# Side-chain swaps in a nanobody against a bacterial cytoplasmic protein

The site on this bacterial cytoplasmic protein mixes oily and charged groups on a mostly helical surface. A binder has to cover leucine, isoleucine and phenylalanine side chains while leaving nearby charges either in water or beside a suitable partner.

Target sequence: MTTLDELFFRLSRSRFRQRFHLGAKERDYCFSKGKTLIASHATDFIAQRLAPAEPANDGKQTPMRGHPVFIAQHATATCCRGCLEKWHHIGQHRLLSDDEQRYIVEVILRWLENDLLKSP

Starting nanobody: QVQLVESGGGVVQPGRSLRLSCAASGFTGGLILAGWYRQAPGKQRELVASITIWLGRINYADSVKGRFTISRDNSKNTMYLQMNSLKPEDTAVYYCAKLPAGNGKYKIYWGQGTQVTVSS

All structures and changes in binding described here are computed rather than measured. Residues are numbered sequentially along each chain, not by an antibody scheme.

At the start, the binder's first loop, CDR1, sets Ile32 and Leu33 against target Leu117. CDR2 gathers Thr52, Trp54, Leu55 and Arg57 around the helix bearing target Glu113, and CDR3 places Ala101 against target Phe31. Each variant is built from and compared with the current lead, the best design so far.

## Arg57 to His

With Arg57 swapped to His, the binder is predicted to hold the target far less firmly. The arginine lies against target Arg110, despite their like charges, and hydrogen-bonds to target Asn114. Histidine may be too short to do the same, but the variant has no reliable modelled position to show this. The starting design remains the lead.

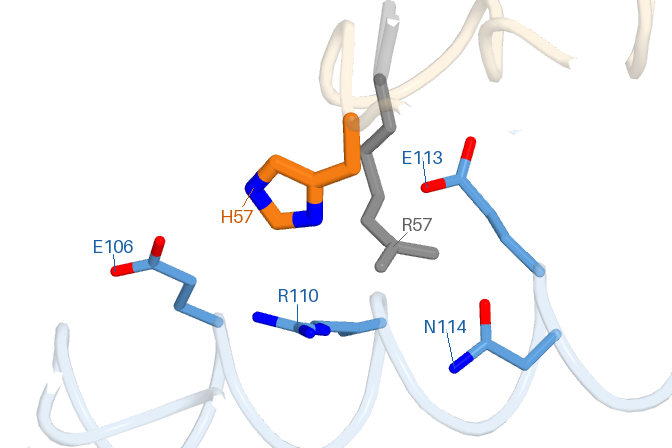
Binder Arg57 to His near target Arg110, Glu113 and Asn114, with the old side chain gray, the new one orange and target residues blue. These views use one predicted model apiece and draw its polar contacts as dashes; the description keeps to bonds found in a majority of the models.

## Trp54 to Leu and Tyr106 to Gln

As for Trp54 to Leu with Tyr106 to Gln, this variant is expected to bind far more loosely and is dropped. The tryptophan spans target Cys30, Gly34, Lys35, Ile38, Leu112, Glu113 and Leu116, whereas the tyrosine only grazes target Leu117 and Ser119. Losing the broad indole ring is the likelier cause, although the swaps come together and the new complex is uncertain.

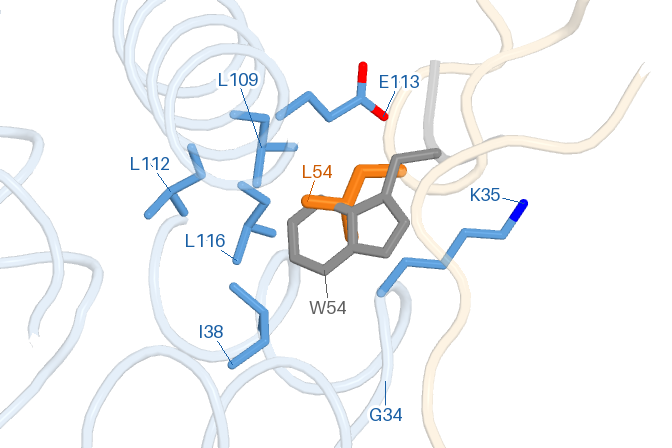
Binder Trp54 to Leu among target Lys35, Ile38, Leu112 and Leu116.

## Trp54 to Phe and Tyr106 to Asn

As far as predicted binding goes, Trp54 to Phe with Tyr106 to Asn is detrimental. Phenylalanine keeps part of the tryptophan's footprint and adds target Leu109, but loses Cys30, Gly34, Leu112 and the backbone hydrogen bond to Glu113. The asparagine only brushes target Ser119 and Pro120.

Nearby, binder Leu55 trades target Arg110 for Lys35, and binder Arg57 gains a salt bridge to target Glu113. These adjustments apparently fail to compensate, and the lead stays.

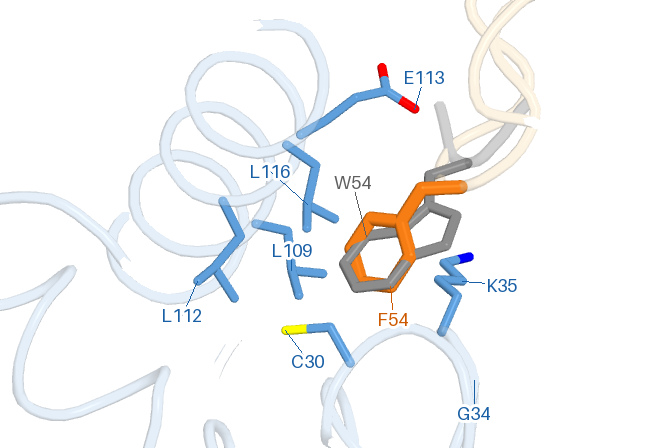
Binder Trp54 to Phe beside target Cys30, Gly34, Leu109 and Leu112.

## Leu55 to Asn and Tyr106 to Thr

If Leu55 to Asn and Tyr106 to Thr are introduced, binding is expected to weaken sharply. The leucine rests against target Leu109, Arg110 and Glu113, while the tyrosine's contact is marginal. A small polar amide probably suits the carbon-rich parts of those side chains poorly, but no dependable complex emerges to check this. Neither swap is kept.

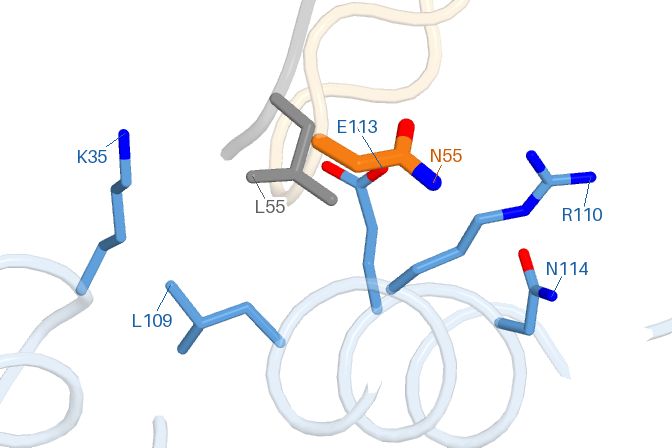
Binder Leu55 to Asn near target Leu109, Arg110 and Glu113, with the variant laid onto the earlier design's pose.

## Leu55 to Gln

Binding is computed for Leu55 to Gln alone, which hurts it badly. The variant cannot be placed on the target with confidence and is set aside. Glutamine has at least leucine's reach, so polarity or shape seems a likelier problem than length beside target Leu109.

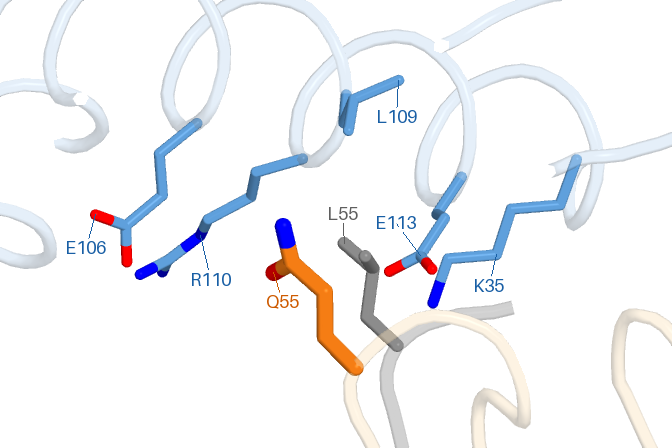
Binder Leu55 to Gln beside target Leu109, Arg110 and Glu113.

## Gly102 to Gln and Ile108 to Gln

With Gly102 to Gln and Ile108 to Gln, the binder is predicted to hold the target more firmly, and this becomes the current lead. The glycine skims target Asp28 and Phe31, while the isoleucine and both new glutamines make no lasting contact.

The gains appear elsewhere: binder Arg57 forms a salt bridge with target Glu113, and binder Tyr106 hydrogen-bonds to target Arg27. This suggests an indirect effect, perhaps on the shape of CDR3, though this variant cannot separate the swaps.

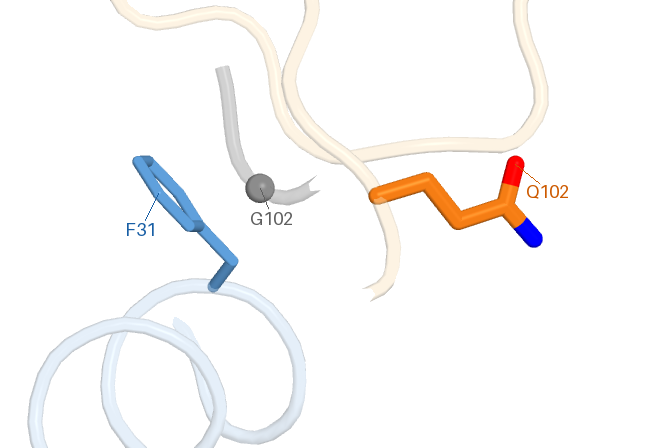
Binder Gly102 to Gln, shown with target Phe31.

## Leu55 to His

As for Leu55 to His, the modelled variant binds far more loosely and is not kept. Its position on the target is unresolved. Histidine, like asparagine and glutamine, brings polar atoms to where leucine meets target Leu109, which supports the inference that this spot prefers hydrocarbon.

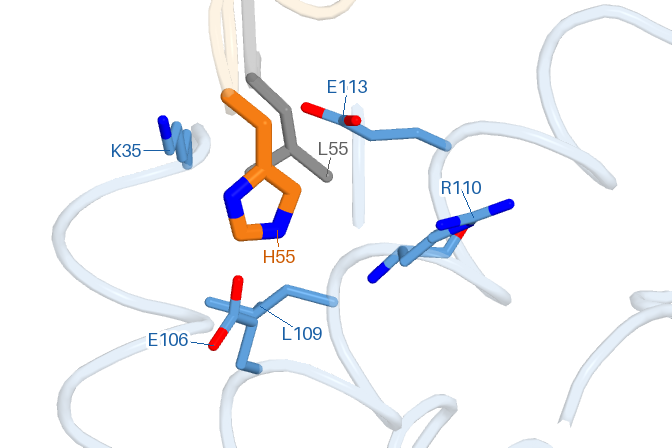
Binder Leu55 to His near target Lys35, Leu109 and Arg110.

## Asn103 to Ser

As far as predicted binding goes, Asn103 to Ser is neutral, so the lead keeps Asn103. A faint contact with target Asp28 gives way to one with Pro120. Binder Tyr106 loses its hold on target Arg27, Leu116 and Pro120, while binder Ile32 reaches target Glu113 and binder Gln102 hydrogen-bonds to target Ser119. The gains and losses may roughly cancel.

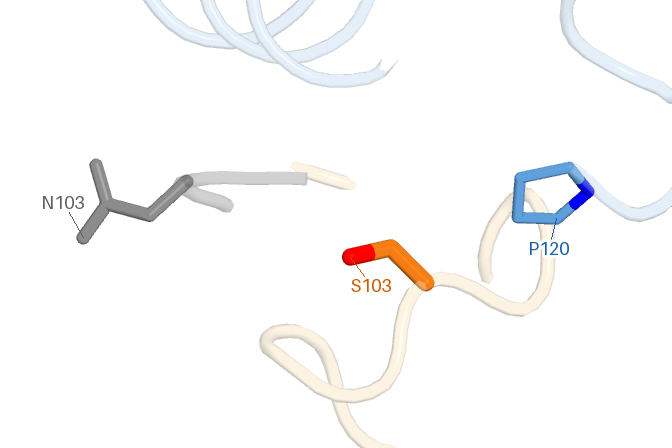
Binder Asn103 to Ser near target Pro120, with the old binder laid onto the new pose.

## Ala101 to Tyr

If Ala101 to Tyr is introduced, binding is expected to improve. Alanine reaches only target Phe31. Tyrosine keeps that contact, extends along target Arg27 and Asp28, and hydrogen-bonds to Asp28. A ring tipped with a hydroxyl plausibly suits this part-aromatic, part-charged patch, and Tyr101 joins the lead.

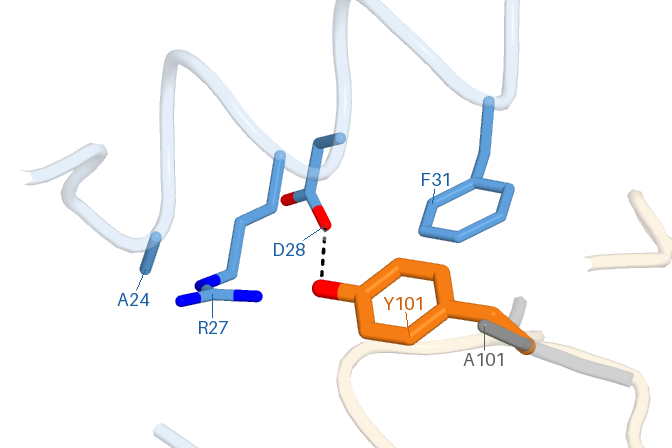
Binder Ala101 to Tyr beside target Ala24, Arg27, Asp28 and Phe31.

## Gln102 to Gly

Binding is computed for Gln102 back to Gly, which hurts it. Glycine makes glancing target contacts that glutamine lacks, but binder Tyr106 loses its hydrogen bonds to target Arg27 and the Leu116 backbone. Binder Tyr101 also shifts its packing from target Asp28 to Leu116.

This reversal isolates a contribution from Gln102, which stays. Since it has no stable contact of its own, it may help by making the loop less flexible than glycine does.

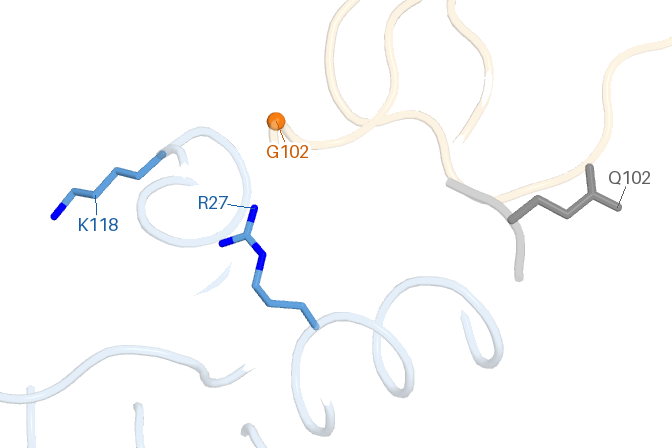
Binder Gln102 to Gly near target Arg27 and Lys118, with the old binder laid onto the new pose.

## Trp54 to Phe

With Trp54 to Phe alone, the binder is predicted to hold the target far less firmly. The smaller ring again picks up target Leu109 but gives up Cys30, Gly34 and Leu112, along with a backbone hydrogen bond to Lys35. Aromatic character alone seems insufficient, probably because spanning this groove takes the indole's breadth. Trp54 stays.

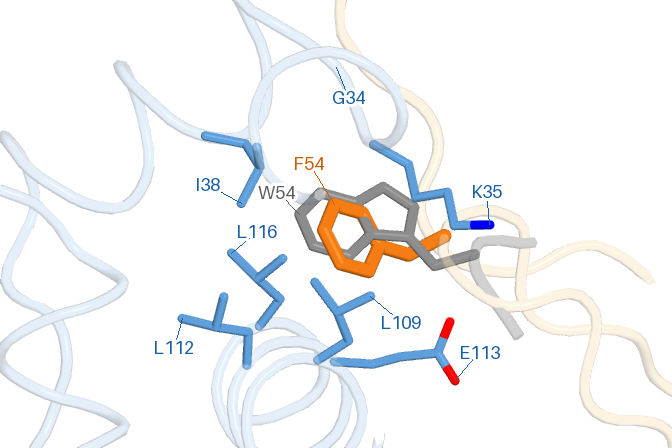
Binder Trp54 to Phe among target Gly34, Lys35, Ile38 and Leu112.

## Gly29 to Asn

As for Gly29 to Asn, the variant is expected to bind much like the current lead and is not adopted. The CDR1 glycine has no persistent contact, and asparagine only grazes target Phe31. Binder Tyr106 gains a hydrogen bond to the backbone of target Lys118, without evident benefit.

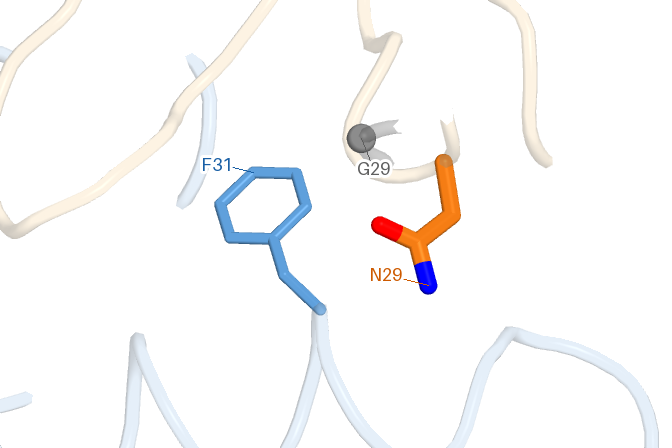
Binder Gly29 to Asn near target Phe31.

## Trp54 to His and Tyr101 to Lys

As far as predicted binding goes, Trp54 to His with Tyr101 to Lys is highly detrimental, and the lead stands. Histidine offers a smaller, more polar ring to target Ile38 and Leu112, and lysine offers no ring to target Phe31. Either could matter, and there is no trustworthy complex to inspect.

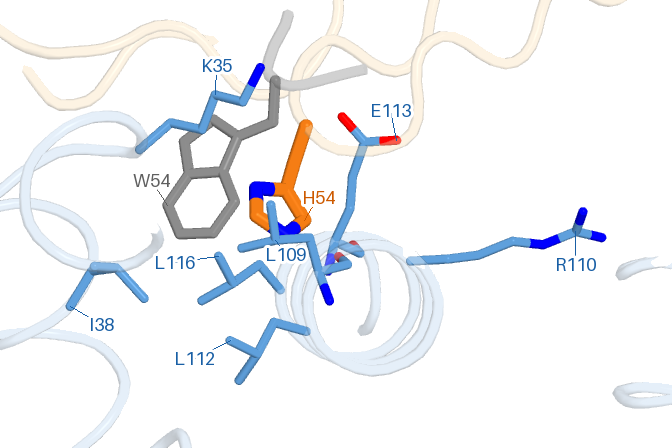
Binder Trp54 to His near target Ile38, Leu112 and Leu116, with the variant laid onto the earlier design's pose.

## Arg57 to Asp and Tyr101 to Val

If Arg57 to Asp and Tyr101 to Val are introduced, binding is expected to weaken greatly. Aspartate forms a salt bridge with target Arg110, but it faces a like charge at Glu113 and loses the bond to Asn114. The charge reversal thus appears to trade one repulsion for another. Valine keeps only target Phe31, giving up Arg27 and Asp28. Both swaps may contribute, and neither is kept.

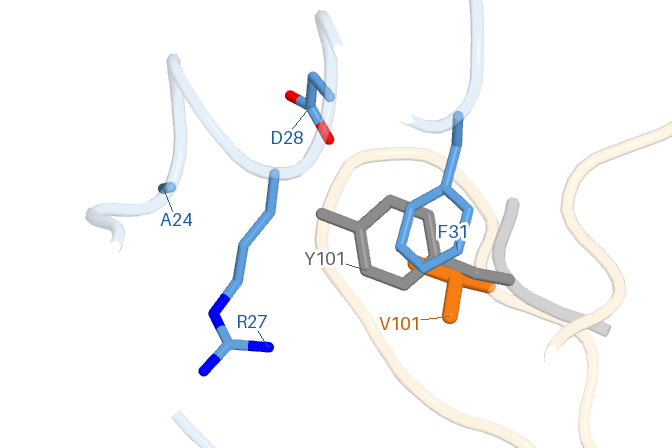
Binder Tyr101 to Val beside target Arg27, Asp28 and Phe31.

## Trp54 to Tyr and Tyr101 to Ala

Binding is computed for Trp54 to Tyr with Tyr101 to Ala, which hurts it severely, so both are discarded. The new contacts are uncertain. Alanine has already fared worse than tyrosine at binder position 101, and tyrosine at 54 may share phenylalanine's lack of breadth.

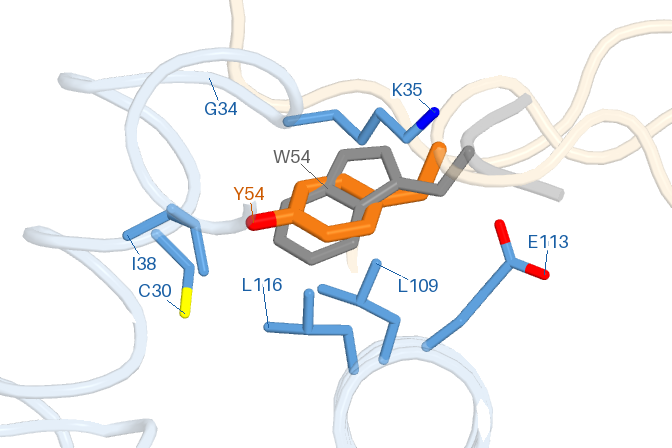
Binder Trp54 to Tyr among target Cys30, Gly34, Ile38 and Leu116.

## Pro100 to Ala and Tyr106 to Asn

For the variant with Pro100 to Ala and Tyr106 to Asn, predicted affinity improves, and both swaps enter the lead. Asparagine gives up the tyrosine's packing against target Phe31 and Pro120. It keeps the hydrogen bonds to target Arg27 and the Leu116 backbone, and adds others to the backbones of Leu117 and Lys118.

A compact amide may suit the exposed backbone where this target helix ends. Binder position 100 has no stable contact before or after, but removing proline could let the loop settle differently, so neither swap gets sole credit.

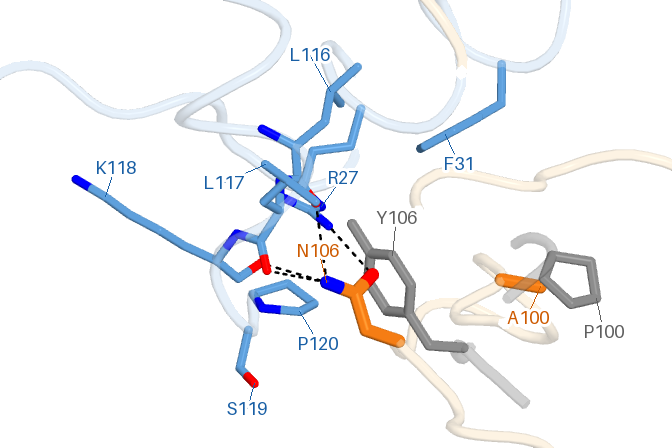
Binder Tyr106 to Asn and Pro100 to Ala, shown with target Arg27, Leu116, Leu117 and Lys118.

## The resulting design and what the target favors

The best design overall carries Ala100, Tyr101, Gln102, Asn106 and Gln108. It is predicted to bind far better than the start, with a confidently modelled interface.

Final nanobody: QVQLVESGGGVVQPGRSLRLSCAASGFTGGLILAGWYRQAPGKQRELVASITIWLGRINYADSVKGRFTISRDNSKNTMYLQMNSLKPEDTAVYYCAKLAYQNGKNKQYWGQGTQVTVSS

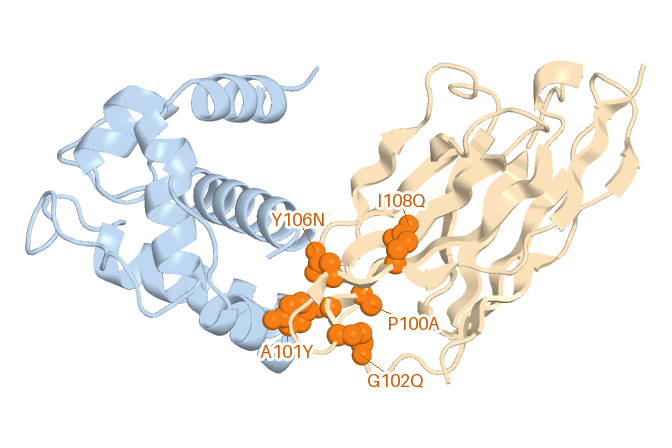
The whole final complex, with the target pale blue, the binder pale orange and side chains that differ from the start as orange spheres.

The predictions favor a hydrophobic anchor in CDR2, with binder Trp54 spanning the groove around target Ile38 and Leu112, and binder Leu55 against target Leu109. Beside them, the long, positive binder Arg57 reaches target Glu113 and Asn114. Binder Ile32, Leu33 and Thr52 also sit in the interface, though alternatives there are untested.

In CDR3, the predictions favor a hydrogen-bonding aromatic at 101, glutamine over glycine at 102, and a small amide at 106 when paired with alanine at 100. The swaps tried at binder positions 29 and 103 make little difference. The predictions argue against smaller side chains at 54, polar ones at 55 and histidine at 57, and, less certainly, against a negative charge at 57.